Researcher: The target is a NIPSNAP family protein from Actinomycetes: MITCVVDYTIDAAKVAEFERFAQRWIELVNEHGGTHHGYFLPSEGASDKALALFSFPSLAAYEEYRQLFGVHPDFVAADKIRDDSGCVLRYERSFMRPLLPD

The starting nanobody, numbered sequentially, is: QVQLQESGGGLVQAGGSLRLSCAASGNSLSIVSAGWYRQAPGKEREFVAGIFKKTTYYADSVKGRFTISRDNAKNTVYLQMNSLKPEDTAVYYCAANIRGDFTAYWGQGTQVTVSS

Modeller: Everything said here about structures and binding comes from computed predictions, not measurements.

Researcher: What do p.Ser33Tyr and p.Ala34Glu in CDR1, p.Lys53Asp in CDR2 and p.Phe102Met in CDR3 do together?

Modeller: The variant underperforms the starting design in silico. Neither docks convincingly, so contacts cannot explain the difference. The start remains the reference.

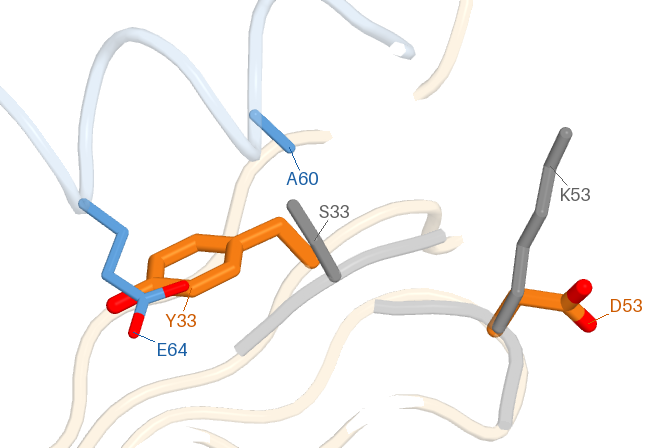
p.Ser33Tyr and p.Lys53Asp with target Ala60 and Glu64, the old binder overlaid on the new pose; old side chains are gray, new ones orange and target residues blue. Dashes in these pictures mark polar contacts in a single prediction; the description keeps to bonds found in a majority of the models.

Researcher: What about p.Ala34Leu with p.Arg99Asp in CDR3?

Modeller: Computed binding is essentially unchanged, and the reference stays. Leu34 grazes target Val71, while Asp99 finds no lasting partner.

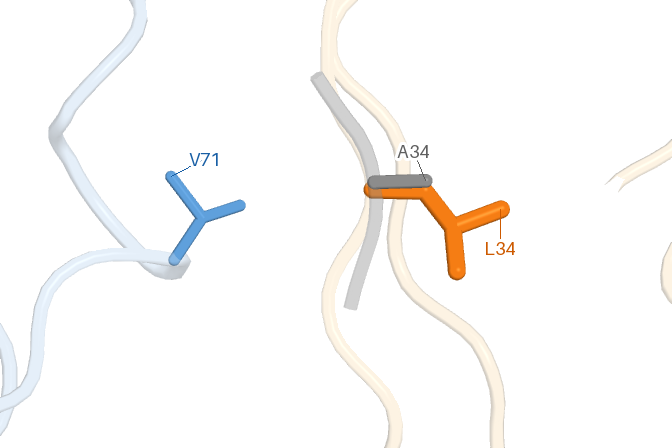
p.Ala34Leu with target Val71.

Researcher: And p.Ser33Val with p.Gly35Asp, around the end of CDR1?

Modeller: That pair is expected to hurt. There is still no reliable placement from which to read a cause.

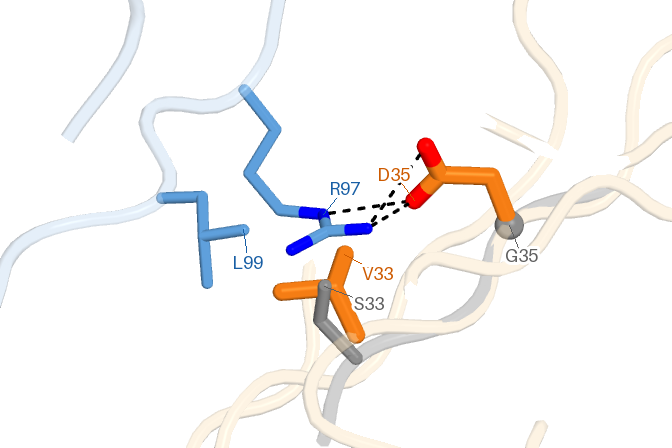
p.Ser33Val and p.Gly35Asp with target Arg97 and Leu99, the old binder overlaid on the new pose.

Researcher: How do p.Ile98Leu and p.Ala104Ser in CDR3 fare?

Modeller: Computed binding goes up, making this the reference. Where the pose was uncertain, Leu98 now brushes target Gln67 and Ser104 hydrogen-bonds to target Arg66. Alanine lacks the hydroxyl for that, which may explain the gain, though neither edit is isolated.

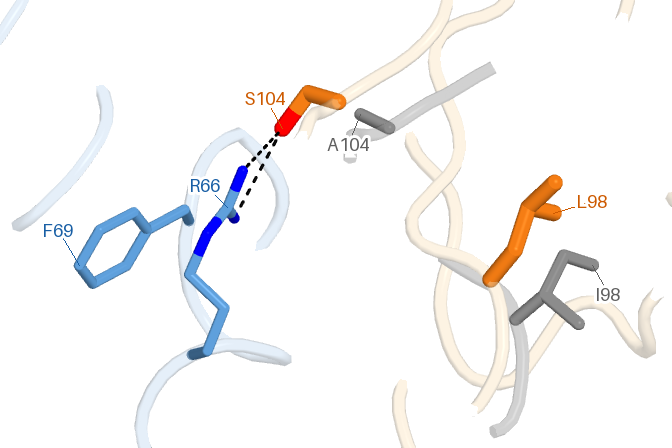
p.Ala104Ser and p.Ile98Leu with target Arg66 and Phe69.

Researcher: Next, p.Phe52Tyr and p.Tyr57Trp in CDR2?

Modeller: This outperforms the reference in silico and replaces it. Tyr52 rests against target Gln67 and Leu68 as phenylalanine did, adding a hydrogen bond to target Glu64. Trp57 covers the same target loop residues as tyrosine: Val71, His72 and Pro73. The added hydroxyl, the broader ring or both could be responsible.

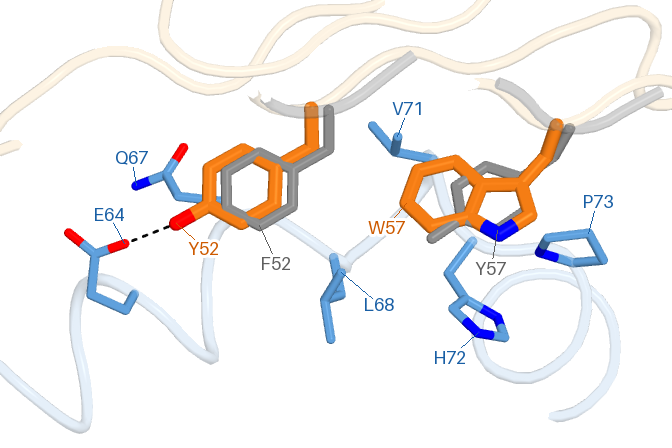
p.Tyr57Trp and p.Phe52Tyr with target Glu64, Gln67, Leu68, Val71, His72 and Pro73.

Researcher: What happens with p.Ala34Trp and, in CDR2, p.Gly50Trp?

Modeller: Computed binding falls sharply. Both small residues lay at the edge of target Val71, and with tryptophans the docking becomes unreliable. There is probably too little room for both rings.

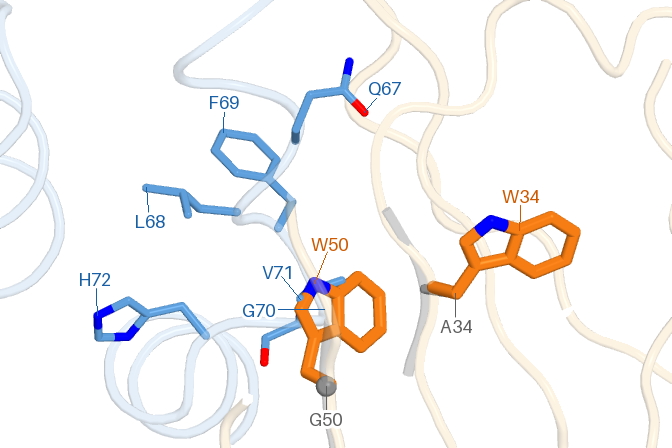
p.Gly50Trp and p.Ala34Trp overlaid on the earlier pose, with target Gln67 through His72.

Researcher: Take p.Val32Lys, p.Tyr52Gly, p.Trp57Asn and p.Thr103Trp, across all three loops.

Modeller: They are expected to hurt badly. Val32 leaned on target Gln67, Thr103 skimmed target Arg66, and the CDR2 rings covered the target's Leu68 and Val71 region. No dependable pose survives, plausibly because glycine and asparagine cannot replace that aromatic surface.

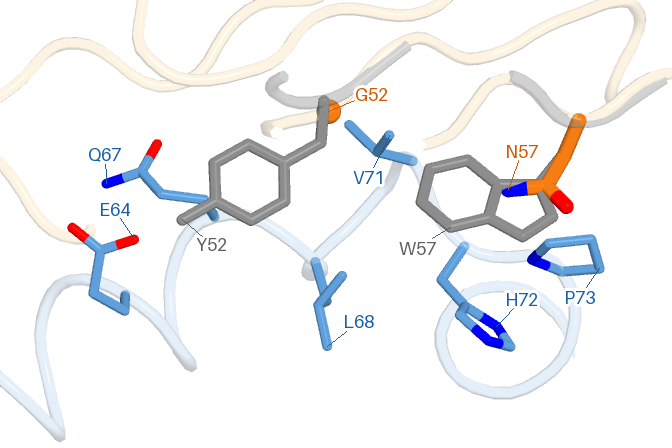
p.Trp57Asn and p.Tyr52Gly overlaid on the earlier pose, with target Glu64, Gln67, Leu68 and Val71 through Pro73.

Researcher: And p.Ala34Trp with p.Phe102Leu?

Modeller: In silico, this underperforms by a wide margin. Phe102 nestled among target Leu59, Tyr62, Glu63 and Phe95. Leu102 keeps the backbone hydrogen bond to target Arg66 but lies against only that residue and Tyr62, suggesting it underfills the site. Trp34, like alanine, just grazes target Val71. Binder Leu98 gains a backbone bond to target Gln67, while binder Ser33 stops resting against it.

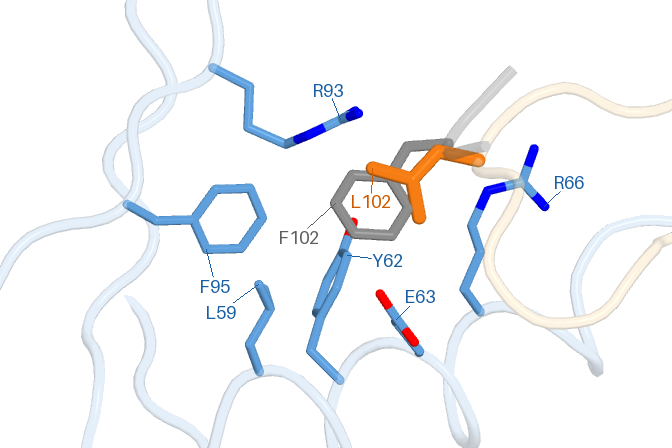
p.Phe102Leu with target Leu59, Tyr62, Glu63, Arg66, Arg93 and Phe95.

Researcher: What of p.Val32Ala, p.Ser33Gly, p.Ile51Lys and p.Gly100Asn?

Modeller: They are expected to help, and all carry forward into the reference. Ala32 still lies against target Gln67. Gly33 gives up serine's contacts with target Gln67 and Val71, apart from a hydrogen bond to Gln67 made through its backbone. Lys51, like isoleucine, hardly reaches target Val71.

In CDR3, Asn100 makes a backbone hydrogen bond to target Glu63, where glycine had no stable contact. Binder Leu98 gains a backbone bond to target Gln67, and binder Arg99 gains salt bridges to target Glu63 and Glu64. Smaller CDR1 residues may let CDR3 settle against this acidic helix, but no single edit can take the credit.

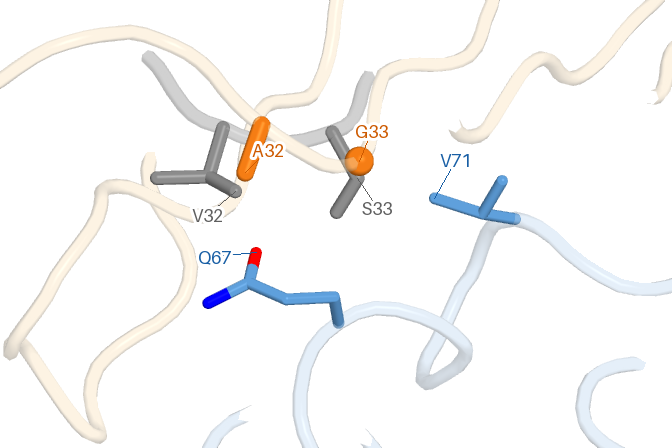
p.Ser33Gly and p.Val32Ala with target Gln67 and Val71.

Researcher: Now p.Ala32Gly, p.Gly33Asp, p.Asn100His and p.Phe102Ile?

Modeller: Computed binding drops steeply, and the pose becomes uncertain. Positions 32 and 33 held target Gln67, Asn100 held target Glu63, and Phe102 filled its hydrophobic site. Branched isoleucine may be a poor substitute for that flat ring, though any of the edits could contribute.

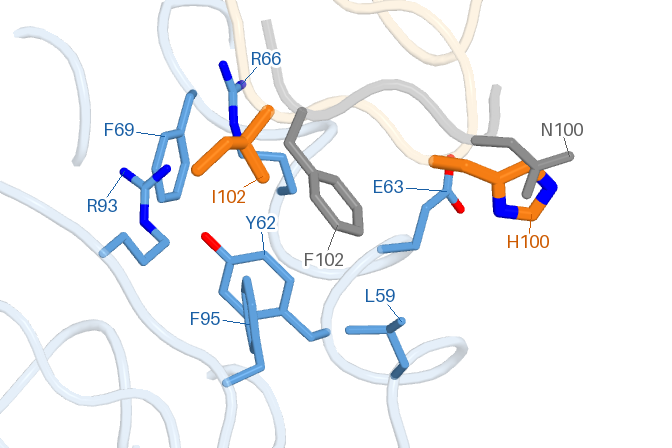
p.Phe102Ile and p.Asn100His overlaid on the earlier pose, with target residues including Leu59, Tyr62, Glu63 and Phe95.

Researcher: How about p.Gly33Asp, p.Tyr52Arg, p.Leu98Phe and p.Asp101Ser?

Modeller: The set underperforms heavily in silico, with no trustworthy docking. Gly33, Tyr52 and Leu98 all engaged target Gln67, while Asp101 was peripheral. Changing so much around that glutamine may spoil the fit.

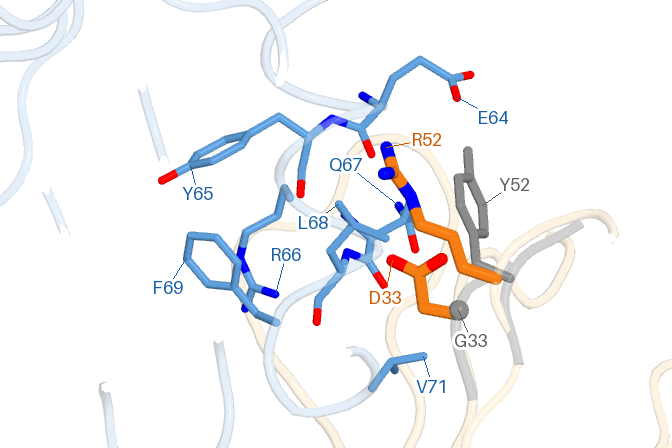
p.Tyr52Arg and p.Gly33Asp overlaid on the earlier pose, with target Glu64 through Phe69 and Val71.

Researcher: What do p.Trp57Ile and p.Phe102Leu give?

Modeller: A large fall in computed binding. Ile57 only brushes target His72, and Leu102 only brushes target Arg66, so both aromatic patches are largely vacated. Binder Tyr52 picks up target Val71 and His72, but binder Gly33 loses its bond to target Gln67, and framework Glu44 its salt bridge to target Lys80. Greasiness alone seems insufficient at one or both positions.

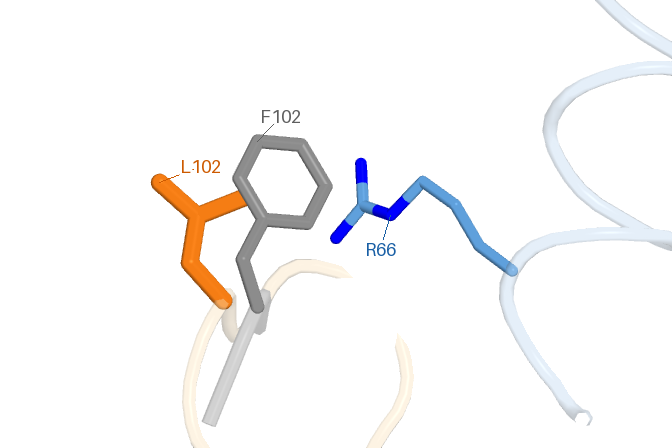
p.Phe102Leu with target Arg66, the old binder overlaid on the new pose.

Researcher: And p.Thr103Leu with p.Ser104Trp, late in CDR3?

Modeller: These are expected to hurt greatly. Thr103 lightly touched target Arg66 and Ser104 hydrogen-bonded to it; now no placement is convincing. Bulky hydrophobic groups probably suit that charged neighbour less than small hydroxyls do.

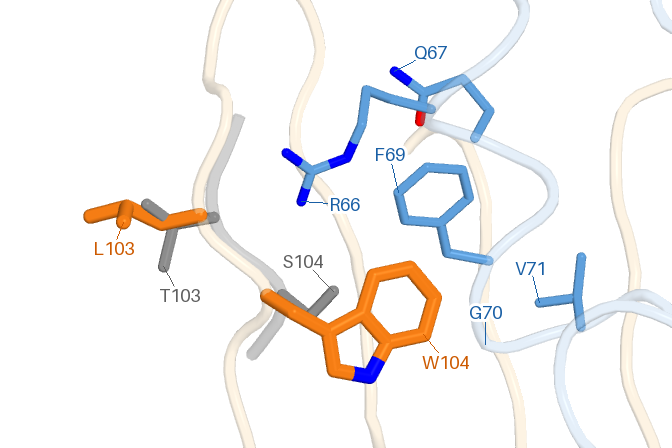
p.Ser104Trp and p.Thr103Leu with target Arg66, Gln67 and Phe69 through Val71.

Researcher: What about p.Gly33Leu with p.Arg99Lys?

Modeller: Computed binding goes down. The pose shifts, and Leu33 trades the backbone bond to target Gln67 for contact with target Leu68, Val71 and His72. Lys99 stays positive yet loses the salt bridges to target Glu63 and Glu64, and framework Phe47 leaves target Val76. Leucine may push the binder out of register, or lysine may lack the breadth of arginine's guanidinium group.

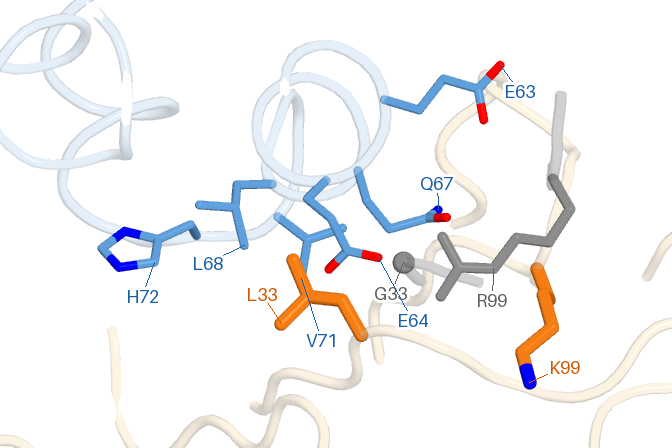
p.Gly33Leu and p.Arg99Lys with target Glu63, Glu64, Gln67, Leu68, Val71 and His72.

Researcher: Consider p.Lys51Arg, p.Tyr52Trp, p.Arg99Lys and p.Phe102Asp.

Modeller: That combination severely underperforms in silico. Arg51 stays marginal, Trp52 hydrogen-bonds to target Gln67 instead of Glu64, and Lys99 again misses the glutamates. Asp102 forms salt bridges with target Arg66 and Arg93 but abandons the hydrophobic contacts, and binder Leu98 loses its backbone bond. The new charge pairs apparently cannot repay those losses.

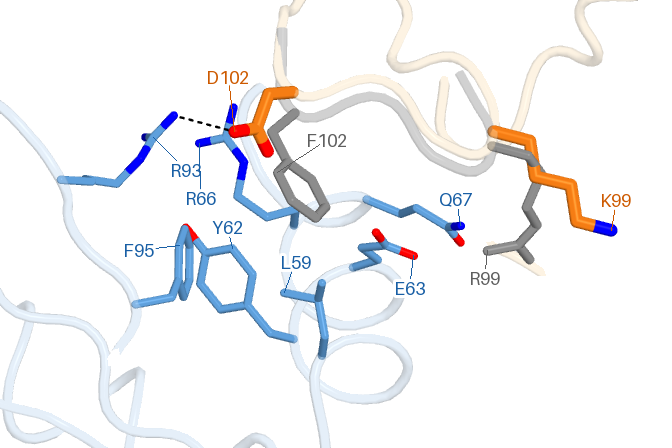
p.Phe102Asp and p.Arg99Lys with target residues including Glu63, Arg66, Arg93 and Phe95.

Researcher: How do p.Tyr52Ser, p.Lys53Tyr, p.Arg99Lys and p.Asn100Arg compare?

Modeller: They are expected to hurt. Ser52 keeps the hydrogen bond to target Glu64 but loses target Leu68. Tyr53 engages target Gln67 in place of lysine's salt bridge to Glu64. Neither Lys99 nor Arg100 holds a partner, although binder Lys54 now contacts target Glu64. Positive charge seems useful only where it reaches the glutamates.

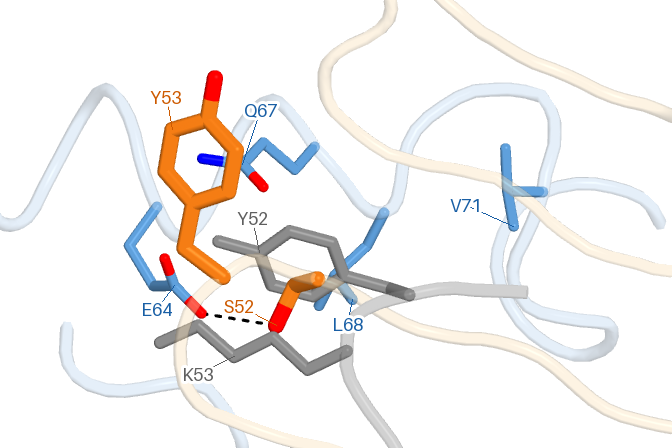
p.Tyr52Ser and p.Lys53Tyr with target Glu64, Gln67, Leu68 and Val71.

Researcher: And p.Lys51Ile, p.Tyr52Leu, p.Trp57Tyr and p.Arg99Thr?

Modeller: Computed binding goes down a long way. Ile51 and Tyr57 keep their predecessors' contacts. Leu52 still lies against target Gln67 and Leu68 but cannot hydrogen-bond to Glu64, and Thr99 merely skims target Glu63. Binder Gly33 and Leu98 also lose their backbone bonds to target Gln67. The weakened polar network is a likely cause.

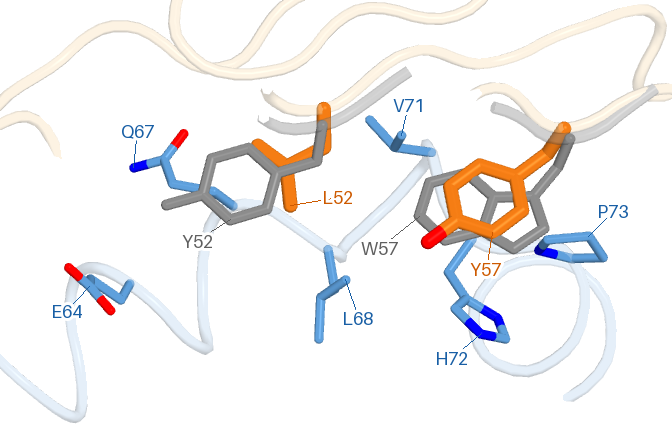
p.Trp57Tyr and p.Tyr52Leu with target Glu64, Gln67, Leu68 and Val71 through Pro73.

Researcher: Which design comes out best overall?

Modeller: The reference carrying p.Val32Ala, p.Ser33Gly, p.Ile51Lys, p.Phe52Tyr, p.Tyr57Trp, p.Ile98Leu, p.Gly100Asn and p.Ala104Ser. It far outperforms the start in silico, with a confidently predicted interface.

Its sequence is: QVQLQESGGGLVQAGGSLRLSCAASGNSLSIAGAGWYRQAPGKEREFVAGKYKKTTWYADSVKGRFTISRDNAKNTVYLQMNSLKPEDTAVYYCAANLRNDFTSYWGQGTQVTVSS

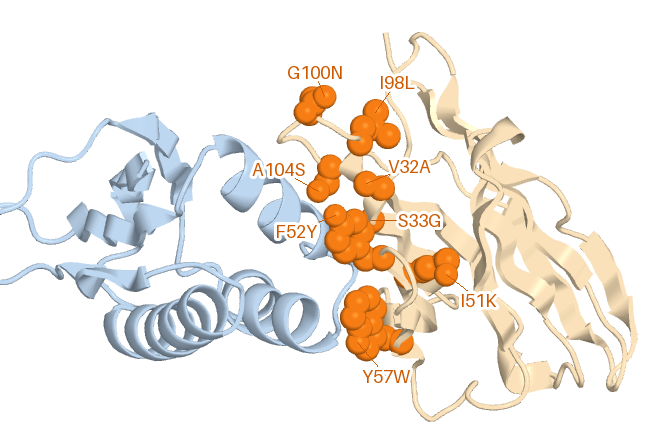
The whole final complex, with the target pale blue, the binder pale orange and side chains that differ from the start as orange spheres.

Researcher: So what does this target want from a binder?

Modeller: The predictions favor aromatic rings at three binder positions: Phe102 among target Leu59, Tyr62 and Phe95; Trp57 over target Val71 through Pro73; and Tyr52 against target Leu68, hydrogen-bonding to Glu64.

They also favor binder Arg99 and Lys53 facing the target helix's glutamates, and a small hydroxyl at binder position 104 for target Arg66. Target Gln67 is a hub, held by the binder's small Ala32 and Gly33 and by its Asn97 and Leu98. The framework contributes too, with Tyr37, Glu44 and Phe47 meeting target Gly70, Lys80 and Val76 respectively.

Edits always came in groups, so individual preferences are inferences. Still, the predictions argue against tryptophan at binder positions 34, 50 or 104, bulk or charge at 33, replacing Arg99 even with lysine once its salt bridges form, and trading the rings for aliphatic or polar side chains.